# Nanobody mutations against a Paracoccaceae response regulator

The target is a response regulator from Paracoccaceae, possibly a single domain of the protein. Its site combines nonpolar side chains from a strand, a helix and nearby loops with an acidic, polar edge. The binder is a nanobody (VHH).

Target sequence: MKILVVEDNAIIGYDLVAMLEDWGYVAKGPLPSNEEALAEIAAFVPDAVILDIQLKGGVLSDPVADDLTRRGIPFLCLTGFDSDLYDQMPAFADVPHLEKPMGNEALRNAIQALLGSRCTCTAA

Starting nanobody: QVQLQESGGGLVQAGGSLRLSCAASGTDLYYSISGWYRQAPGKERELVAGIRSGGRTDYADSVKGRFTISRDNAKNTVYLQMNSLKPEDTAVYYCAVRSGFRGRGLENMEYWGQGTQVTVSS

This is the structural model for those sequences.
């Protein structure tokens, strides 16, 4: 399972990648911009994406969310302090959100649900 | 095995109210897109209301302002509050869900309940 992390905060992003690798996933990122994320989605072809809604400078990641929707790649969103401003936008409204700062257990549960959406095996 | 159980239907006079419930098992509605659909005899099944994983709601024009969809994640249940009911609201109401992770909105629902009858008398 290949997971892409789109996050402009390097500390948060590298922590996420480290946790995903510790759980046995192939992880890439953190990618801090829409342009880098879109290029890597095309090249890496991830199985799932963890997508921060707001990137550096207040730039929103709706171009990445729209591309993932178009490709049928499952994703979940990370939201900041002002999540109510953006979480109802069409690009983000369809998918689950996790509010930052989030606990490791909440993140683990969300990632398991995210990746379970692709597995049809013994998950019951 | 995802299962959806609707309840709360029945007979009501025009102008009255009903609350439909859809209890889900085998899936977590927090990570799902859920909706209520209805089908009157001889008609196509139509969307009534939907709630997305992020909480955004959508309504058919014919029910806006009268119906409210909501979700209780602790009970893993989605509701449809129906107010100011009209005879044209008479139908079998179905709960439907799908995974919310793919961003495809209210299309292509994966799991359906058995339906509950709502009858509105004039």
């Amino acid at each position: 399972m290949k997971i892409l992390v789109v996050e402009d905060n390097a500390i948060i992003g590298y922590d996420l990648v480290a946790m995903l690798e510790d759980w046995g996933y192939v992880a890439k990122g953190p990618l801090p911009s829409n342009e880098e994320a879109l290029a890597e989605i095309a090249a890496f072809v991830p199985d799932a994406v963890i997508l921060d809604i707001q990137l550096k400078g207040g730039v929103l990641s709706d171009p990445v969310a729209d591309d993932l929707t178009r490709r049928g790649i499952p994703f979940l969103c990370l939201t900041g302090f002002d999540s109510d401003l953006y979480d109802q936008m069409p690009a983000f409204a369809d998918v689950p959100h996790l509010e930052k700062p989030m606990g490791n257990e909440a993140l683990r549960n969300a990632i398991q649900a995210l990746l379970g959406s692709r597995c049809t095996c013994t998950a019951a | 095995q995802v299962q959806l159980q609707e309840s709360g239907g029945g007979l009501v006079q025009a102008g009255g109210s009903l609350r439909l419930s859809c209890a889900a098992s085998g899936t977590d509605l927090y990570y799902s897109i859920s909706g209520w659909y209805r089908q009157a005899p001889g008609k196509e099944r139509e969307l009534v209301a939907g709630i997305r994983s992020g909480g955004r709601t959508d309504y058919a024009d014919s029910v806006k302002g009268r119906f409210t969809i909501s979700r209780d994640n602790a009970k893993n249940t989605v509701y449809l509050q129906m107010n100011s009911l009209k005879p044209e609201d008479t139908a079998v109401y179905y709960c439907a869900v799908r995974s919310g992770f793919r961003g495809r909105g209210l299309e292509n629902m994966e799991y359906w309940g058995q339906g509950t009858q709502v009858t509105v008398s004039s």

All structures and binding effects described here come from a structure prediction model, and none from a bench experiment. Numbering runs sequentially along each chain and follows no antibody scheme.

At the start, binder Phe101 in CDR3 lies against target Pro74, Leu76, Pro96, Ala113, Leu114 and Ser117, and CDR1 Tyr31 covers target Pro96, Ala110 and Ala113. CDR2 Arg52 forms a salt bridge with target Asp94. Each variant mutates the reference, meaning the best nanobody so far, and is compared with it.

## CDR2 and the target's acidic edge

Variant 1, p.Ser53Met, is predicted to bind worse. Binder Ser53 hydrogen-bonds to the backbone of target Asp94 and rests against target Val95 and Pro96. With methionine, the nanobody cannot be placed reliably. The missing hydroxyl and the longer side chain are both plausible causes, and serine stays.

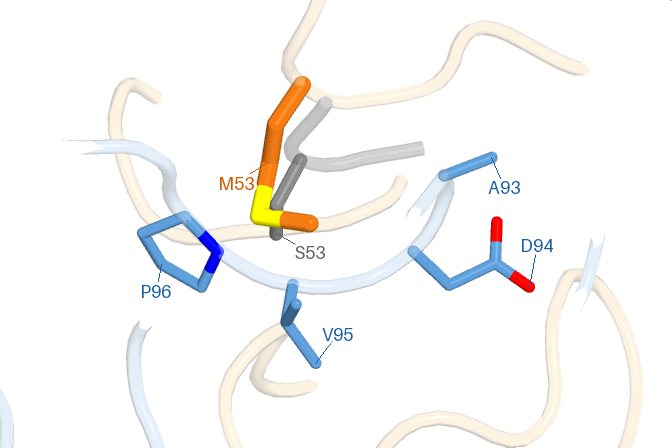
The p.Ser53Met site with target Ala93, Asp94, Val95 and Pro96, showing the old side chain in gray, the new one in orange and target residues in blue. Here and below, any dashes link polar atoms that lie close in one sampled model; the text goes by what most predictions agree on, which may be fewer bonds.

Variant 2, p.Gly54Arg, gives a predicted gain. Binder Gly54 offers only a backbone hydrogen bond to target Gln88. Arginine instead forms salt bridges with target Asp84 and Asp87, hydrogen-bonds to target Ser83 and His97, and lies against target Val95 and His97. A long, positive side chain appears to suit this acidic edge, even though binder Ser53 loses contact with target Val95. This variant becomes the reference.

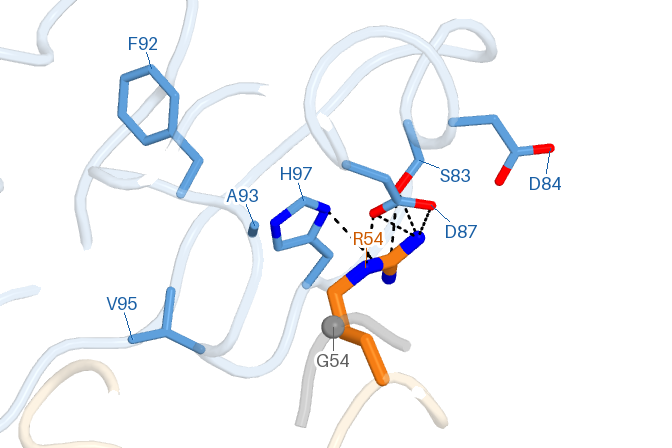
The p.Gly54Arg site among target Ser83, Asp84, Asp87, Val95 and His97.

## CDR1 and the CDR3 flank

Variant 3 combines p.Tyr31Trp with p.Ile33Thr and ranks better. Binder Trp31 covers target Pro96, Ala110 and Ala113 as tyrosine does, and its larger ring may fit this nonpolar patch more fully. Binder Ile33 has no stable target contact in the reference, nor does the threonine replacing it. Binder Arg54 loses its salt bridge to target Asp84. The gain cannot be assigned to either CDR1 mutation alone, and both pass into the new reference.

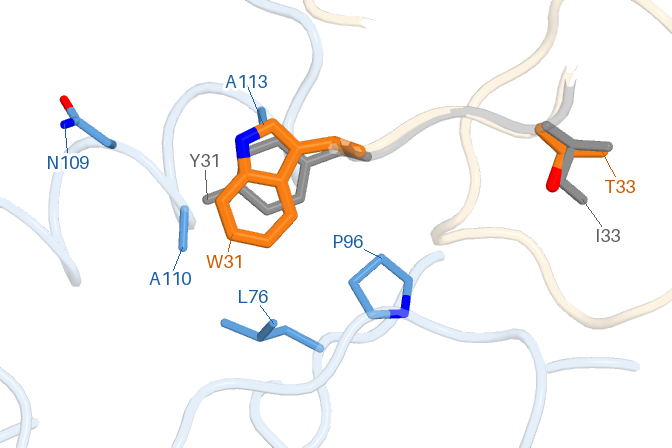
The p.Tyr31Trp and p.Ile33Thr sites with target Leu76, Pro96, Asn109, Ala110 and Ala113.

Variant 4, p.Leu106Phe, leaves predicted binding about the same. Neither side chain at this CDR3 position holds a contact with the target, which may explain the tolerance. Elsewhere, binder Arg56 gains a hydrogen bond to the backbone of target Asp87, while binder Arg104 bonds to the backbone of target Pro90 and meets target Ala91. These additions bring no clear advantage, so Leu106 remains.

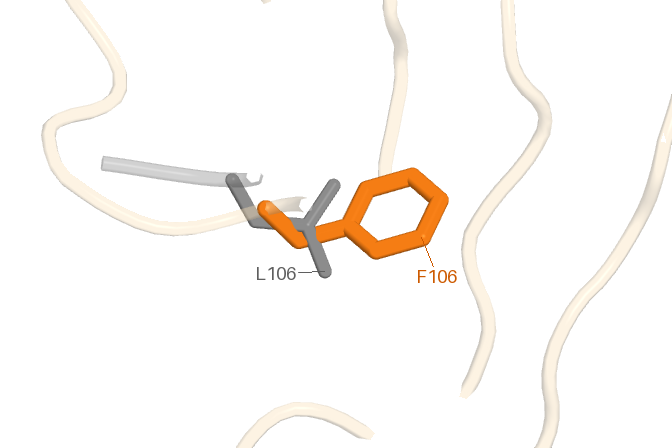
The p.Leu106Phe site, with no target residue near enough to draw.

Variant 5 pairs p.Trp31Phe with p.Gly103Pro and is predicted to weaken binding. Phenylalanine reaches the same target residues as tryptophan, with a smaller ring. In CDR3, proline presses against target Thr69, Phe75 and Val95, which glycine only grazes. Binder Tyr30 gains a hydrogen bond to the backbone of target His97. Binder Arg54 gains contact with target Ala93 but loses its hydrogen bond to His97, and binder Arg104 leaves target Pro90. Reduced ring area or a constrained loop could be responsible, and neither mutation is kept.

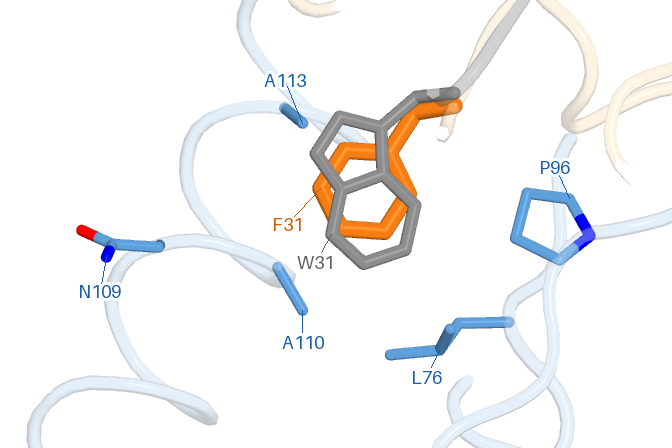
The p.Trp31Phe site beside target Leu76, Pro96, Asn109, Ala110 and Ala113.

## CDR3 and the nonpolar patch

Variant 6, p.Arg102Phe with p.Gly105Leu, brings a large predicted loss. In the reference, binder Arg102 leans on target Pro74, and binder Gly105 just brushes target Asp94. The variant has no dependable binding geometry. It removes a positive charge and adds nonpolar bulk beside a carboxylate, but these effects cannot be separated here. Both mutations are dropped.

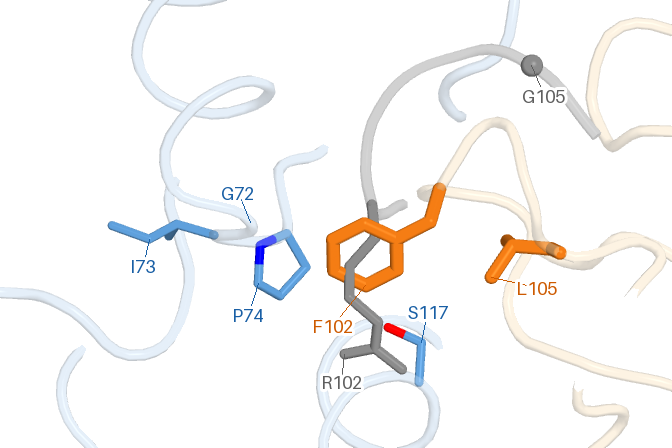
The p.Arg102Phe and p.Gly105Leu mutations with target Gly72, Ile73, Pro74 and Ser117.

Variant 7, p.Gly100Ser, ranks worse. Binder Gly100 makes only glancing contact with target Asp94, Val95 and Pro96. Serine settles against Pro96, while binder Arg54 loses contact with Val95. Even a small side chain may shift how the nanobody sits on this target loop, so the added contact need not help. Glycine stays.

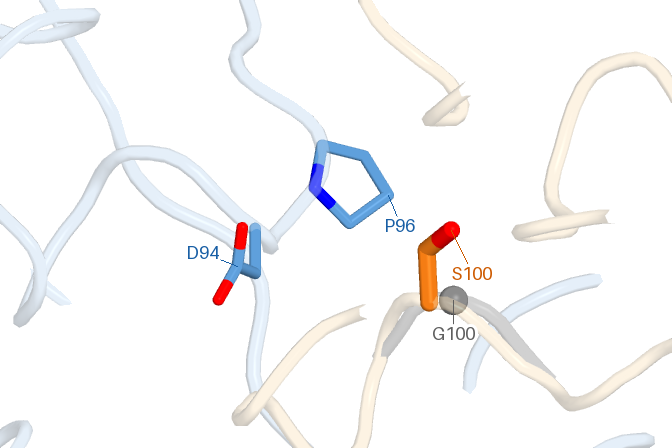
The p.Gly100Ser site next to target Asp94 and Pro96.

Variant 8 carries p.Gly100Lys and p.Gly103Ala and is predicted to bind far worse. Both binder glycines skim the target near its Val95, and replacing them leaves the placement of the nanobody uncertain. Lysine might seem a good partner for nearby target Asp94, but charge pairing requires room for the side chain. Crowding or a changed backbone shape at either position could explain the result, and the reference stands.

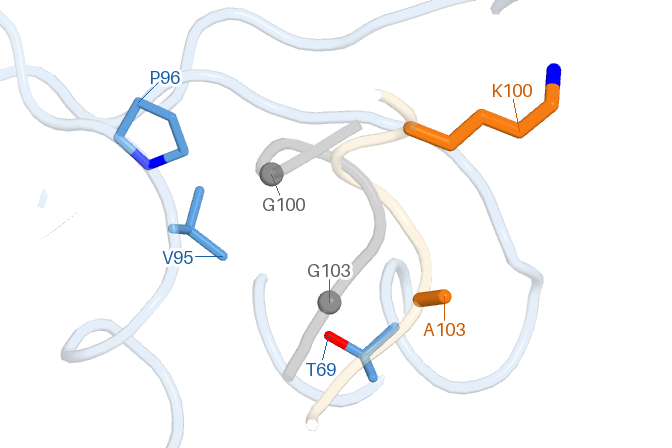
The p.Gly103Ala and p.Gly100Lys variant laid onto the reference pose, with target Thr69, Val95 and Pro96.

Variant 9, p.Phe101Tyr, is predicted to impair binding severely. Binder Phe101 nestles among target Pro74, Phe75, Leu76, Pro96, Ala113 and Leu114, and its backbone hydrogen-bonds to that of Phe75. Tyrosine adds only a hydroxyl, yet no trustworthy complex emerges. The pocket probably lacks either the space or a polar partner for that group. Phenylalanine is retained.

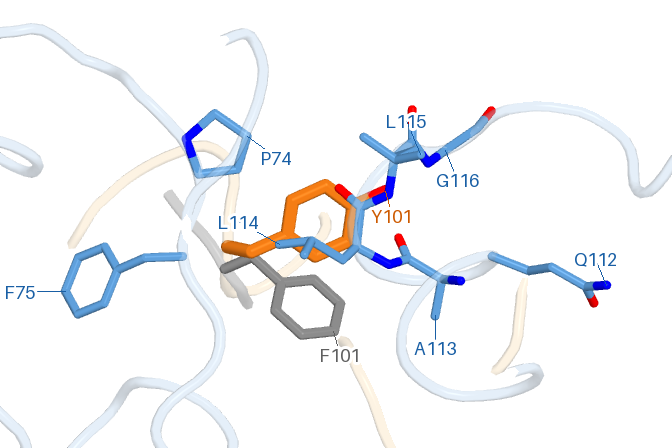
The p.Phe101Tyr variant laid onto the reference pose, with target residues including Pro74, Phe75, Ala113 and Leu114.

Variant 10, p.Arg56Ser with p.Gly100Asp, ranks far worse. In the reference, CDR2 Arg56 forms a salt bridge with target Asp94, and binder Gly100 lies close to the same residue. The variant cannot be positioned with confidence. Removing a positive partner of Asp94 while adding a negative neighbor is likely unfavorable, and aspartate may also be too large here. Neither mutation is carried forward.

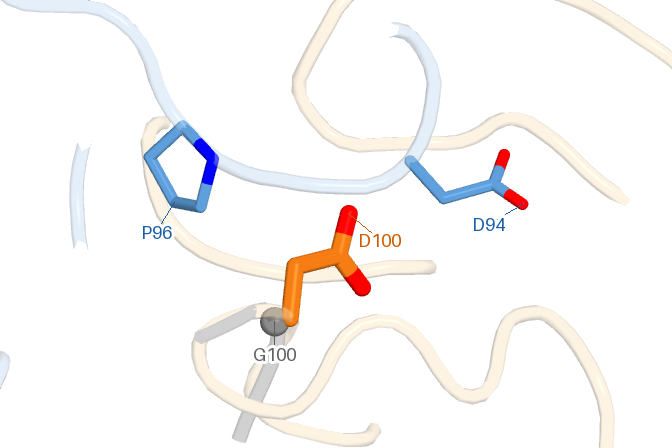
The p.Gly100Asp site with target Asp94 and Pro96.

Variant 11, p.Phe101Trp, produces a large predicted loss. The close fit of binder Phe101 around target Leu76 and Leu114 gives way to an uncertain binding mode. Together with the tyrosine result, this suggests a pocket matched to a plain phenyl ring, since both alternatives are larger and carry a polar group. The reference is unchanged.

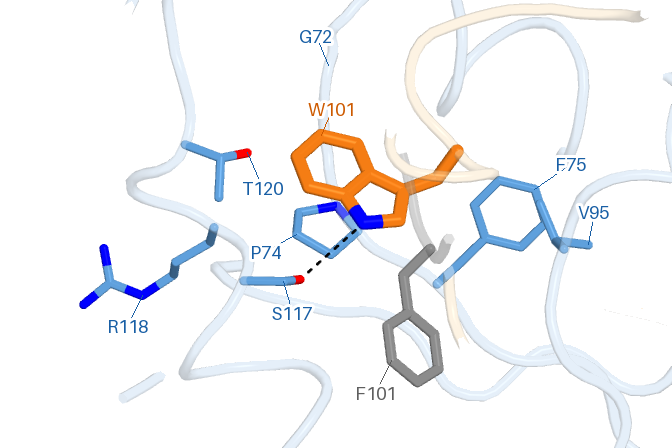
The p.Phe101Trp site with target residues including Pro74, Phe75, Val95, Ser117 and Arg118.

Variant 12 joins p.Arg52Lys to p.Phe101Tyr and is predicted to bind much worse. The reference has binder Arg52 salt-bridged to target Asp94 and binder Phe101 in its pocket, whereas the variant finds no reliable position. Tyrosine alone already causes a large predicted loss, so little can be learned about lysine except that it does not compensate. Both are set aside.

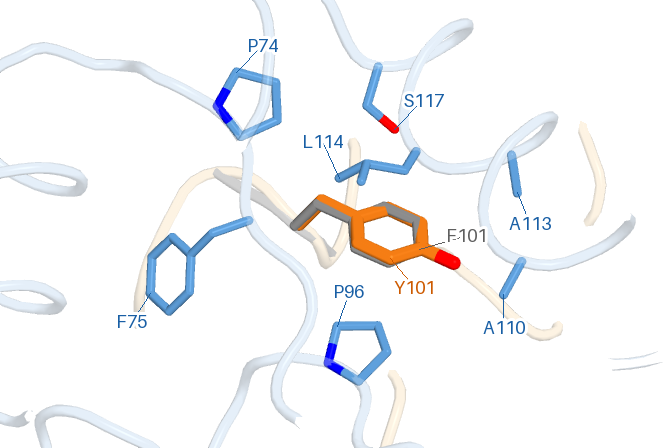
The p.Phe101Tyr site with target residues including Pro74, Phe75, Pro96, Ala113 and Leu114.

## Around target Asp94 and Val95

Variant 13, p.Gly105Ile, is predicted to weaken binding sharply. Isoleucine lies against target Asp94, which binder Gly105 scarcely reaches, and binder Arg54 regains its salt bridge with target Asp84. These added contacts do not explain the loss. One possibility, also consistent with leucine in variant 6, is that a bulky hydrocarbon shields the carboxylate from water or strains CDR3. Glycine is kept.

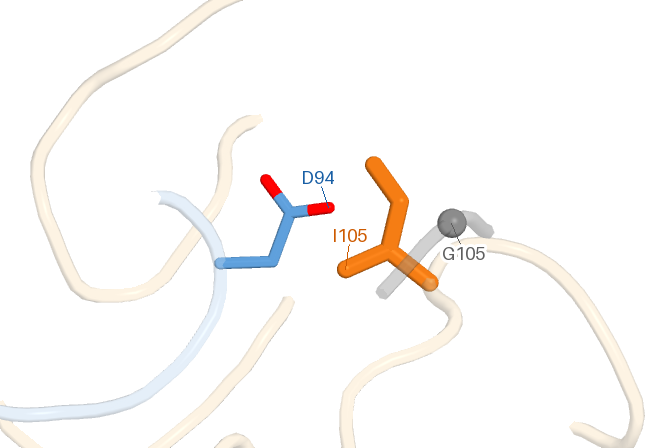
The p.Gly105Ile site beside target Asp94.

Variant 14, p.Gly100Ile, ranks much worse. The light contact of binder Gly100 with target Asp94, Val95 and Pro96 is replaced by a poorly defined complex, and the mutation is discarded. Serine and isoleucine each rank worse here alone, as do lysine and aspartate in pairs. Such varied chemistry points to limited space or a need for glycine's backbone freedom.

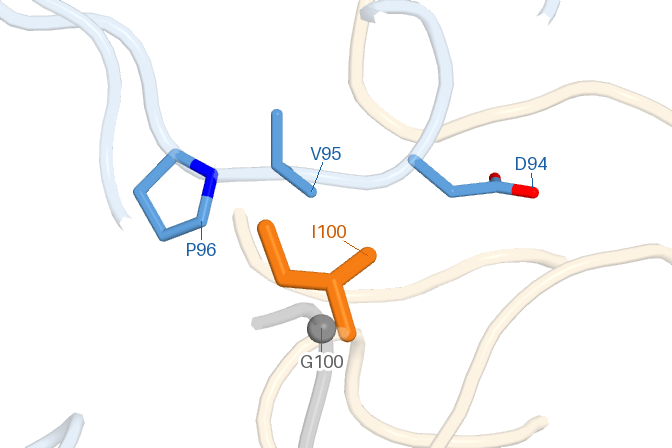
The p.Gly100Ile site with target Asp94, Val95 and Pro96.

Variant 15, p.Gly103Tyr, is predicted to impair binding greatly. Binder Gly103 grazes target Thr69, Phe75 and Val95, but tyrosine finds no lasting contact. Binder Arg104 gains a hydrogen bond to the backbone of target Pro90 and contact with target Ala91, while binder Arg54 loses its hydrogen bond to target Ser83. CDR3 may depend on glycine for its shape here, which would also fit the paired proline and alanine variants. Gly103 remains.

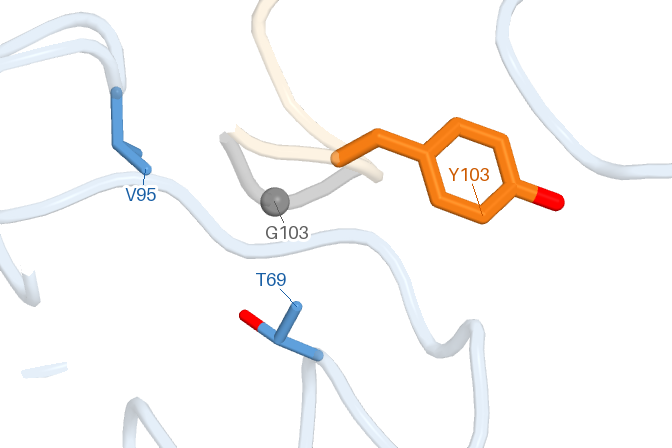
The p.Gly103Tyr site with target Thr69 and Val95.

Variant 16, p.Arg52Thr, is predicted to improve binding. Threonine at this CDR2 position keeps contact with target Asp94 but gives up arginine's salt bridge, so the contacts alone do not account for the gain. Binder Arg56 still pairs with Asp94, and a shorter, neutral neighbor may ease crowding or repulsion around it. This variant becomes the reference.

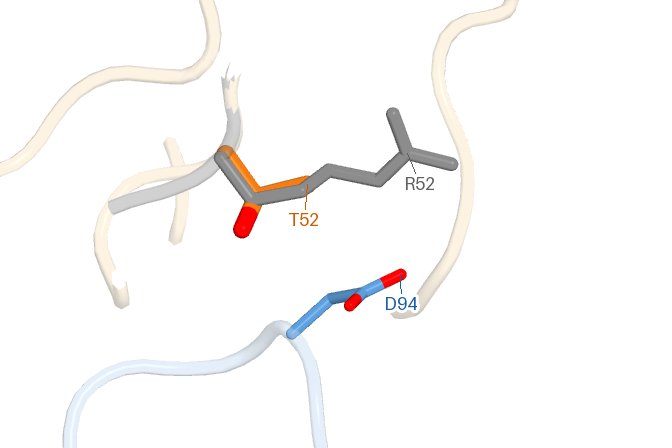
The p.Arg52Thr site beside target Asp94.

## The whole interface

The best design is variant 16, which carries p.Tyr31Trp, p.Ile33Thr, p.Arg52Thr and p.Gly54Arg. It ranks far better than the starting nanobody, and its interface is predicted with confidence.

Final nanobody: QVQLQESGGGLVQAGGSLRLSCAASGTDLYWSTSGWYRQAPGKERELVAGITSRGRTDYADSVKGRFTISRDNAKNTVYLQMNSLKPEDTAVYYCAVRSGFRGRGLENMEYWGQGTQVTVSS

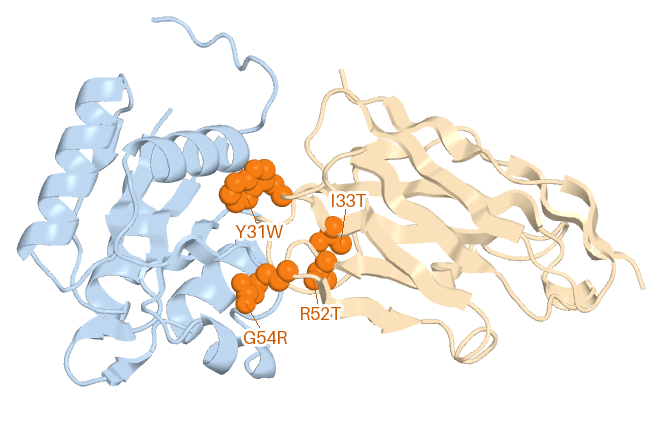
The whole final complex, with the target in pale blue, the binder in pale orange and side chains that differ from the start as orange spheres.

The predictions favor a nonpolar anchor with positive side chains around it. Binder Phe101 fills the pocket around target Leu76 and Leu114 and pairs its backbone with target Phe75. Binder Trp31 spreads a broad ring over target Pro96, Ala110 and Ala113, although its gain is seen only together with binder Thr33. Binder Arg54 reaches target Ser83, Asp87 and His97, binder Arg56 pairs with target Asp94, and binder Arg104 pairs with target Asp66. Small hydroxyl-bearing residues are preferred at binder positions 52 and 53, and glycine at 100, 103 and 105.

The predictions disfavor tyrosine or tryptophan at binder position 101, methionine at 53, and every tested variant that replaces one of those CDR3 glycines. Positive charge appears most useful where it has room to reach an acidic partner, while doubling up arginines on target Asp94 seems unnecessary.